Target, a DUF4240 domain-containing protein from Achromobacter: MEINEYWELVEKARKSVDDPADAHAVAESLKEIIKTMDLESIKGAANAYTQLTRAAYNLQLWGAAYVINGGCSDDGFDYFIGWLIGQGKKTYEKALADPDWLAKVEVEADEAYCEDMLSVATQAYEELTGGYPTGLTVFPLPELGPIWDFDDAKEMRRRYPKLYEKFM

Starting design, an 80-residue minibinder: SEERRRRQIFDSFAFLSKRLSEAYEKNSHKLTDEEREFVEFFLRNYARFVLEGLTYSDEAIEFYRENKKEAFEILRKMQR

The predicted pose of the binder on its target:
């Protein structure tokens, strides 16, 4: 499945819910949409989601998640990326280009996460077949760049001035 | 809130500990004996705080604050 095809499914899900900012509602609608597809396309959707998570896996975005959510463990960052994908292609691309731009997105402190997004396609497959999909593509996590201290207020205010003002 | 602040600090401690452990496994040869001893000391204390349920304690927070600067410097050395 091409990445833009996956984004079309996400946009369809977002249009189907009352509040597209609610990533949990989007995840549930996206699962129902994916369940209408053939099994190979469902596996393609699982692979597309994982590709998008790998493209977002960097320290700049992790630091933004830390500011918004009041801390961000490894699992917490996975859930943040799920939330971000649920916000749609435009928000996702803007956040990757400039994570501080997320200060413009309407989200409450400590609520920019969605665990459900991680398993939407694999749950759709399991609900249709009774089994977990096999033959999914492996996408290794990229190496992180040079680390800085997310608790350094001066550093974080410098890197995320808008997010820091809004959440800190 | 104080609870939010303690969670933030411990998440940073966990993050640094995991990155330090991963780099150490691959690149400990880049370190002096003193630096290796520090890394093992730092990681052992992280593990102790988790095992003993002390993650949000004043002791864990103070340990992290006292030691994080040296831990970050050593981590950057291994990542070079």
């Amino acid at each position: 499945m091409e990445i833009n095809e996956y984004w079309e499914l996400v946009e369809k899900a977002r249009k189907s819910v009352d509040d597209p900012a609610d990533a949990h509602a989007v995840a549930e609608s996206l699962k129902e949409i994916i369940k209408t597809m053939d099994l190979e396309s469902i596996k393609g959707a699982a692979n597309a989601y994982t590709q998008l998570t790998r493209a977002a896996y960097n320290l700049q975005l992790w630091g933004a998640a830390y500011v918004i959510n009041g801390g961000c463990s490894d699992d917490g960052f996975d859930y943040f990326i799920g939330w971000l994908i649920g916000q749609g292609k435009k928000t996702y691309e803007k956040a990757l280009a400039d994570p501080d731009w997320l200060a413009k997105v309407e989200v409450e402190a400590d609520e920019a996460y969605c665990e459900d997004m991680l398993s939407v396609a694999t749950q759709a497959y399991e609900e249709l077949t009774g089994g977990y999909p096999t033959g999914l593509t492996v996408f290794p996590l990229p190496e992180l760049g040079p680390i800085w201290d997310f608790d350094d207020a001066k550093e974080m205010r410098r890197r995320y001035p808008k997010l820091y003002e809004k959440f800190m | 809130s104080e609870e939010r602040r303690r969670r933030q600090i411990f998440d940073s401690f966990a993050f640094l500990s995991k990155r330090l452990s991963e780099a150490y496994e691959k690149n400990s040869h880049k370190l002096t004996d003193e630096e290796r001893e520090f890394v093992e000391f730092f990681l052992r204390n992280y593990a102790r705080f988790v095992l003993e349920g002390l993650t949000y304690s004043d002791e864990a927070i103070e340990f992290y604050r006292e030691n994080k600067k040296e831990a970050f410097e050593i981590l950057r050395k291994m990542q070079r």

The site on the target combined aromatic and aliphatic residues (L59, W62, Y66, I147, W148), a loop around G70–C72, and the acidic residues D74, D110, D149 and D151. The binder met it with helices 1 and 3. All structures and outcomes here are model predictions, plausible but untested by experiment. Each variant carried one binder mutation and was compared with the template, the best design up to that point.

## Variant 1: Q8R

Q8R, in helix 1, improved predicted binding and entered the template. Glutamine had packed against target Y66 and G70, with a backbone hydrogen bond to Y66. Arginine kept these, reached target G71 and M168, and added a main-chain hydrogen bond with G70. Binder R65 and K68 also gained salt bridges to target D151, which lost its bond to binder S12. Greater side-chain reach may have helped.

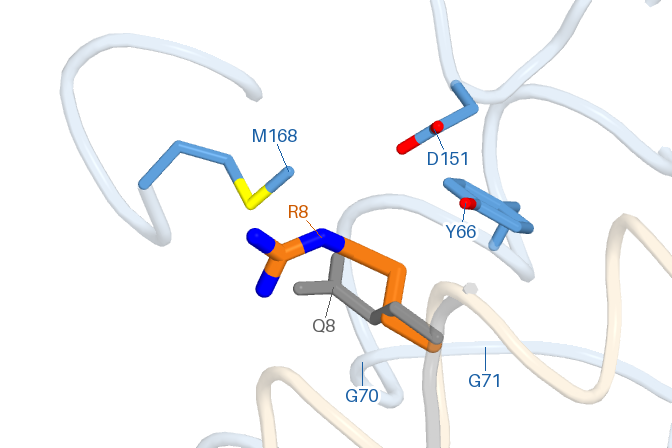
Q8R beside target Y66, G70, G71, D151 and M168, with the old side chain gray, the new one orange and target residues blue. Throughout, dashed lines are the polar contacts of just the one model drawn; the text follows the consensus of the predictions, so the two can differ.

## Variant 2: R65K

Predicted binding was reduced by R65K, in helix 3. Arginine had formed a salt bridge with target D151, whereas lysine made no lasting contact. Binder K68 also lost D151, although binder R8 and S12 engaged it instead. Positive charge alone was apparently insufficient here.

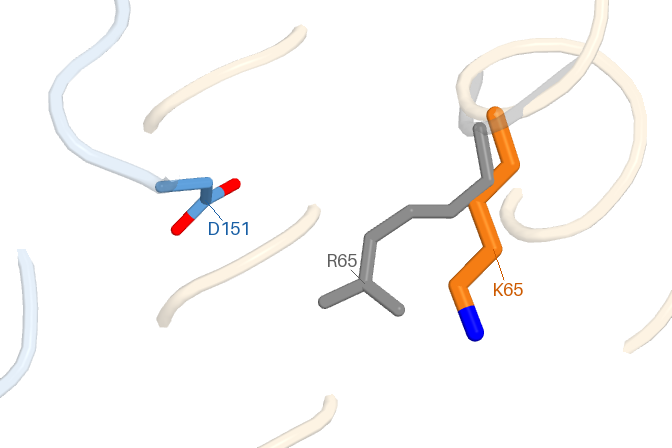
R65K with target D151.

## Variant 3: R7Y

The helix 1 mutation R7Y reduced predicted binding. Arginine had bonded to the backbone of target N69 and paired with target D110; uncharged tyrosine held neither. Binder R4 lost D110 too, and new polar contacts elsewhere, including binder K26 with target E143, evidently did not compensate.

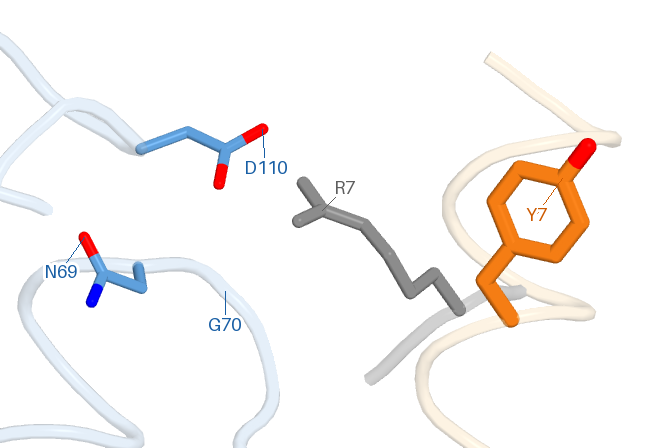
R7Y near target N69, G70 and D110.

## Variant 4: Q79M

With Q79M, at the end of helix 3, predicted binding improved, and the mutation was carried forward. Glutamine had only grazed target I147, while methionine packed against it. A flexible, nonpolar side chain probably suited this hydrophobic partner better than an amide did.

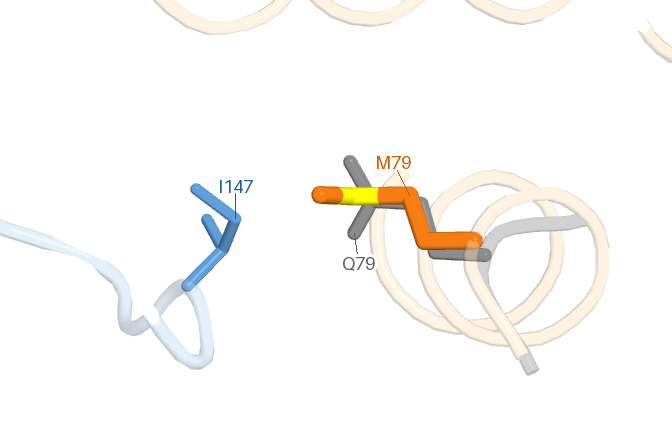
Q79M beside target I147.

## Variant 5: R4M

R4M, early in helix 1, reduced predicted binding. Arginine had hydrogen-bonded to the backbone of target V67, I68 and F167, packed against G70 and D110, and formed a salt bridge with D110. Methionine, long but lacking charge and side-chain donors, merely brushed G70.

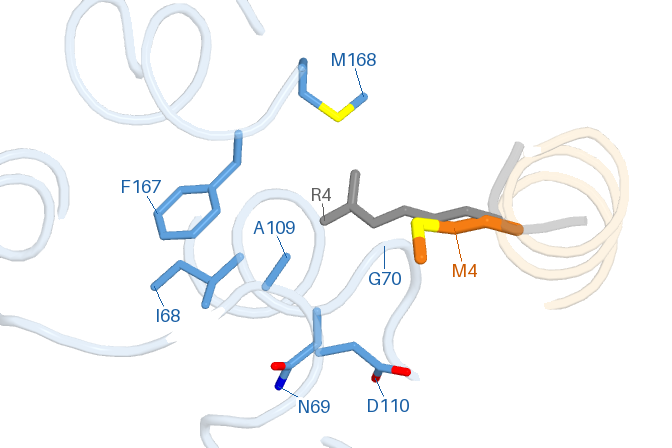
R4M among target I68, N69, G70, A109, D110, F167 and M168.

## Variant 6: R65H

Predicted binding fell with R65H. The salt bridge to target D151 became a hydrogen bond. Histidine is shorter than arginine and mostly neutral, so it probably offered the carboxylate a weaker partner.

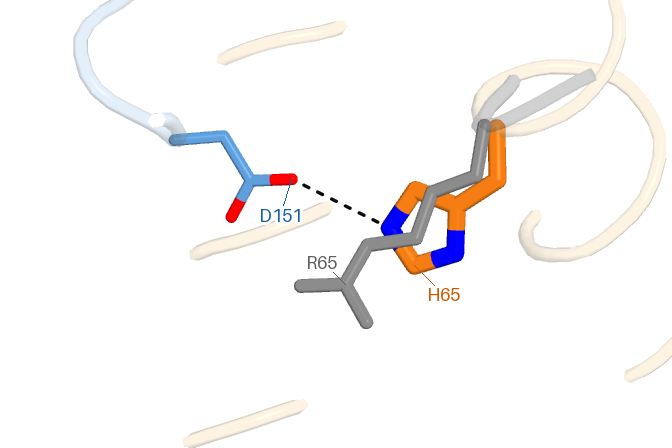
R65H with target D151.

## Variant 7: I9V

I9V, in helix 1, left predicted binding essentially unchanged, and the template kept isoleucine. Both side chains made only glancing contact with target Y66 and D151, so removing a methyl group likely mattered little.

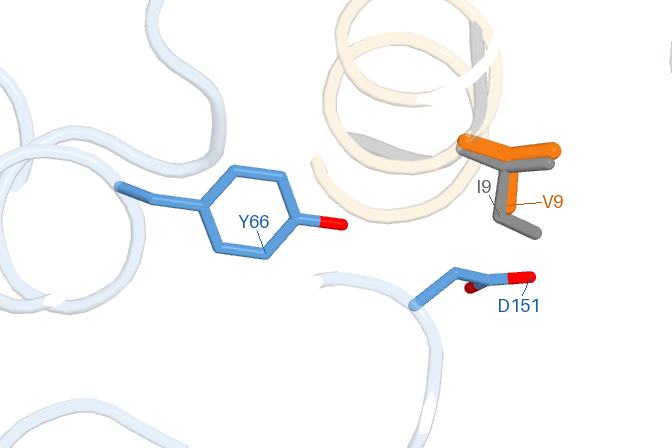
I9V near target Y66 and D151.

## Variant 8: R65K

Tried again on the template that now held M79, R65K once more reduced predicted binding. Lysine again failed to hold target D151, and binder R4 and R7 lost bonds to the target backbone. The repeat suggested that arginine's reach and broad guanidinium group mattered.

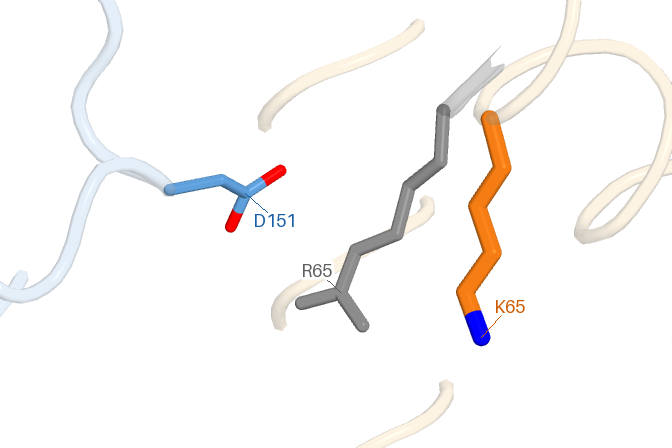
R65K and target D151.

## Variant 9: R7L

R7L greatly reduced predicted binding. Leucine could replace neither arginine's hydrogen bonds to the backbone of target N69 and G70 nor its salt bridge to D110. Binder R4 also lost contacts with target V67, I68 and G70. As with tyrosine, its neighbor suffered, suggesting that the two arginines anchored this end of the helix together.

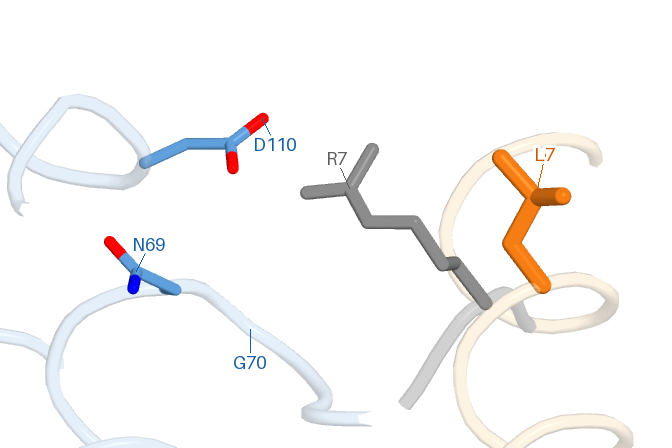
R7L near target N69, G70 and D110.

## Variant 10: R19Y

A large reduction in predicted binding followed R19Y, in helix 1. The salt bridge with target D74 was exchanged for packing against target L144. Binder I9 and F15 gained packing too, but pairing with the acid appeared to be worth more than these additions.

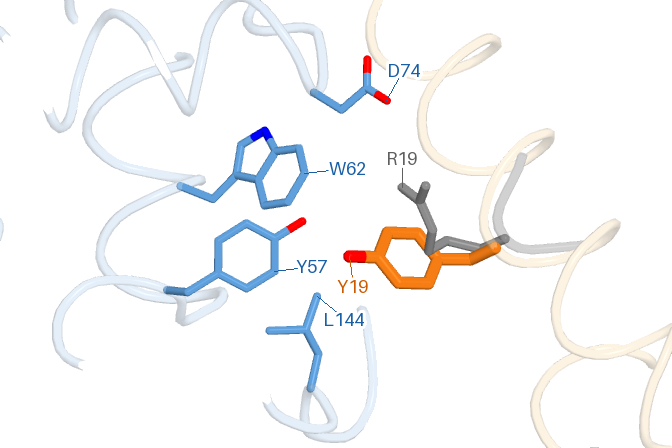
R19Y with target Y57, W62, D74 and L144.

## Variant 11: F72K

F72K, in helix 3, sharply reduced predicted binding. Phenylalanine had rested against target I147, W148 and D149. The lysine variant could not be placed reliably, so its contacts were unknown. Replacing a ring with a charge on this partly hydrophobic surface was a plausible cause.

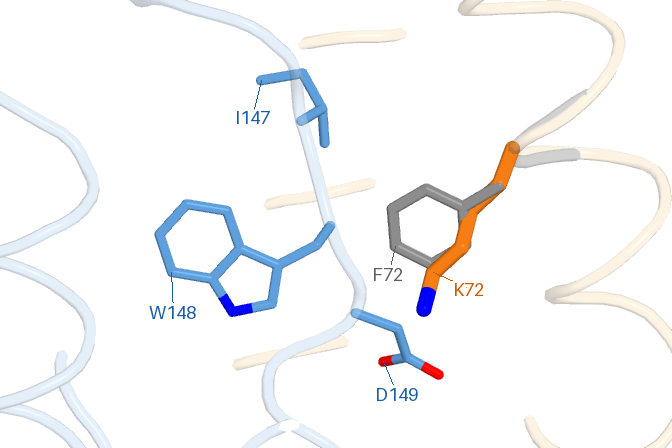
F72K laid onto the earlier design's pose, with target I147, W148 and D149.

## Variant 12: I9R

Predicted binding was much reduced by I9R. Where isoleucine had hardly met the target, arginine packed against target D151 and formed a salt bridge with it. However, binder Y64 lost its packing on D151, and binder R4 lost bonds to target V67 and F167. The larger residue may have disturbed an acid already paired with binder R65 and K68.

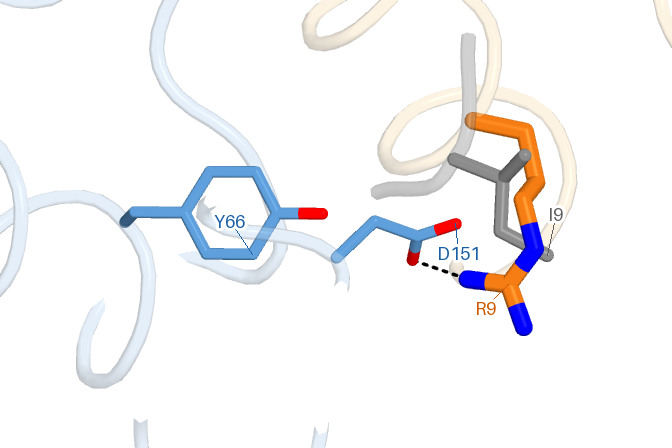
I9R near target Y66 and D151.

## Variant 13: F15W

F15W, in helix 1, reduced predicted binding. Tryptophan packed against target L59, W62 and I147, as phenylalanine had, and binder R76 gained contact with I147. These contacts did not account for the decline, though the larger ring may have fitted less well.

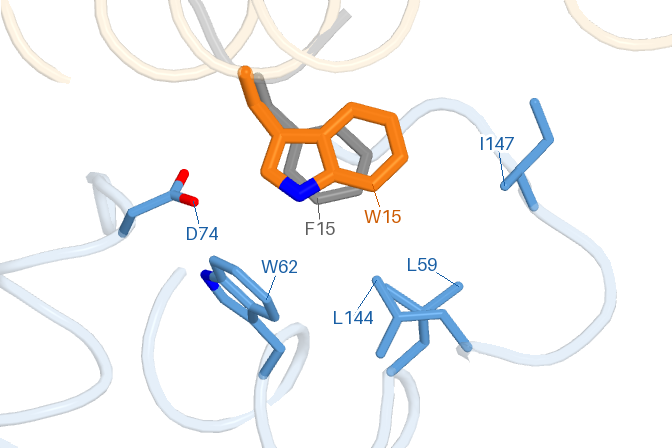
F15W among target L59, W62, D74, L144 and I147.

## Variant 14: F72Y

With F72Y, predicted binding dropped steeply. Tyrosine retained the packing against target I147, W148 and D149, but distant binder R4 lost contacts with target V67, I68 and G70. The local contacts gave no explanation; possibly the hydroxyl, polar like the earlier lysine, was poorly accommodated and shifted the binder.

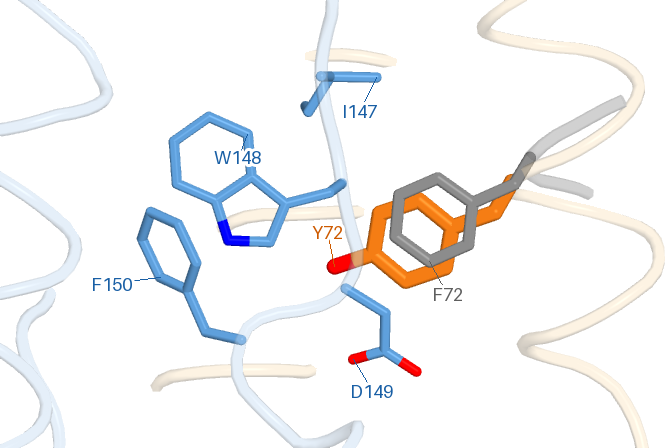
F72Y with target I147, W148, D149 and F150.

## Variant 15: R8T

R8T caused a large reduction in predicted binding. Threonine packed against target G70 and G71 and bonded to the G70 backbone, but lost arginine's contacts with Y66 and M168. Binder R4 also lost part of its hold. A short, branched residue, less favorable in a helix, probably could not span this surface.

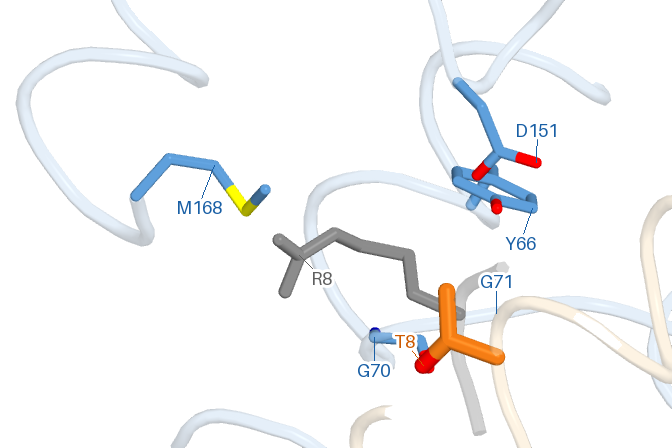
R8T beside target Y66, G70, G71, D151 and M168.

## Variant 16: R4Y

Predicted binding was strongly reduced by R4Y. Tyrosine only skimmed target G70 and D110, giving up arginine's salt bridge and bonds to the target backbone. Binder R7 and R8 also lost contacts around target Y66, G70 and G71. Together with R4M, this pointed to a need for a charged hydrogen-bond donor.

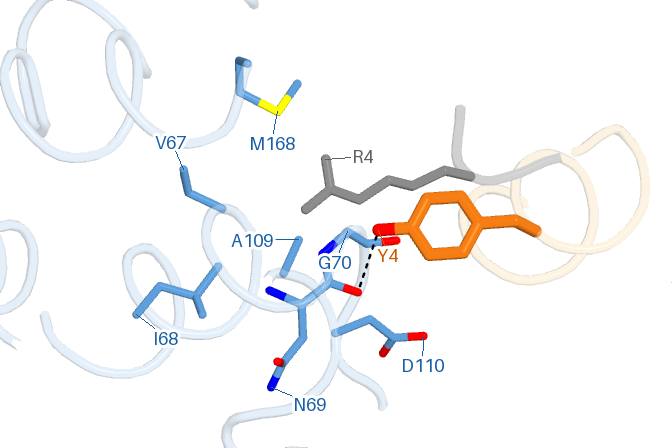
R4Y among target V67, I68, N69, G70, A109, D110 and M168.

## Variant 17: S12R

The helix 1 mutation S12R greatly reduced predicted binding. Serine had hydrogen-bonded to target Y66. No dependable binding arrangement emerged with arginine, perhaps because there was too little room for it, despite the acids nearby.

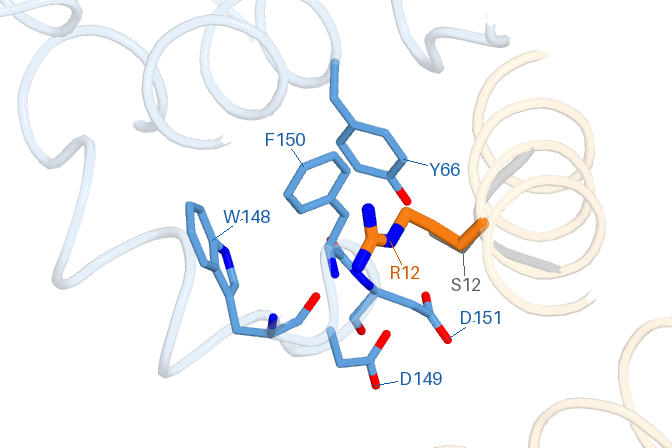
S12R laid onto the earlier design's pose, with target Y66, W148, D149, F150 and D151.

## Variant 18: R8M

R8M improved predicted binding and was retained. Methionine kept the backbone hydrogen bond to target Y66 and the packing against Y66, G70 and M168, losing only G71, while binder F15 gained contact with target L144. Set beside glutamine and threonine, this suggested that arginine had helped through its length, and that a long, nonpolar residue suited the position better still.

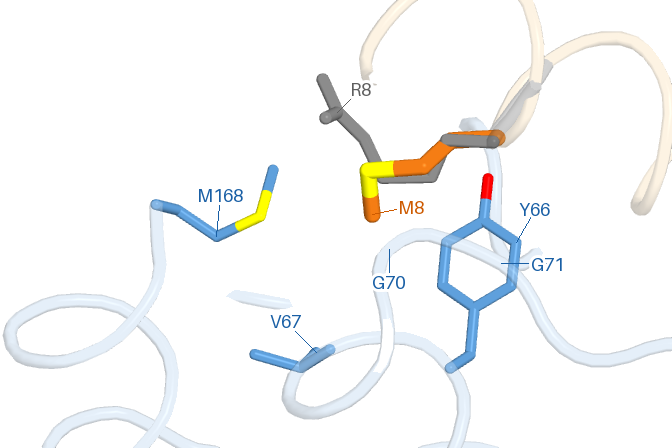
R8M beside target Y66, V67, G70, G71 and M168.

## Final design

The best design differed from the start by Q8M and Q79M. Its predicted binding was greatly improved, and its interface was modelled with confidence.

Final sequence: SEERRRRMIFDSFAFLSKRLSEAYEKNSHKLTDEEREFVEFFLRNYARFVLEGLTYSDEAIEFYRENKKEAFEILRKMMR

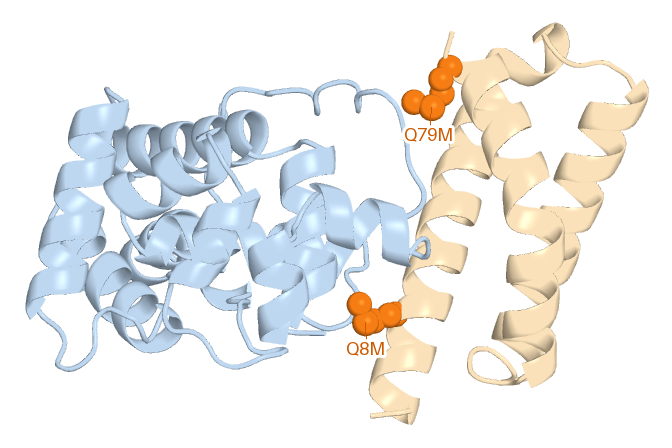
The final complex, with the target pale blue, the binder pale orange and side chains that differ from the start as orange spheres.

The predictions favored arginine at the acidic parts of the site: binder R4 and R7 at target D110 and the nearby backbone, R19 at target D74, and R65 at target D151. Binder D11 at target C72, K18 at target D74, and K68 at target D149 and D151 also made polar contacts, but were never varied.

The hydrophobic surfaces favored a long, nonpolar residue at binder position 8, against target Y66 and M168, and phenylalanine at position 15, against target L59 and W62. Around target I147, they favored phenylalanine at position 72 and methionine at 79, alongside binder L75. Position 12 did better with small serine, and position 9 accepted isoleucine or valine.

The predictions argued against replacing the anchoring arginines (even with lysine at 65), shortening residue 8, enlarging F15, making residue 72 polar, or adding arginine at 9 or 12 simply because an acid lay close by.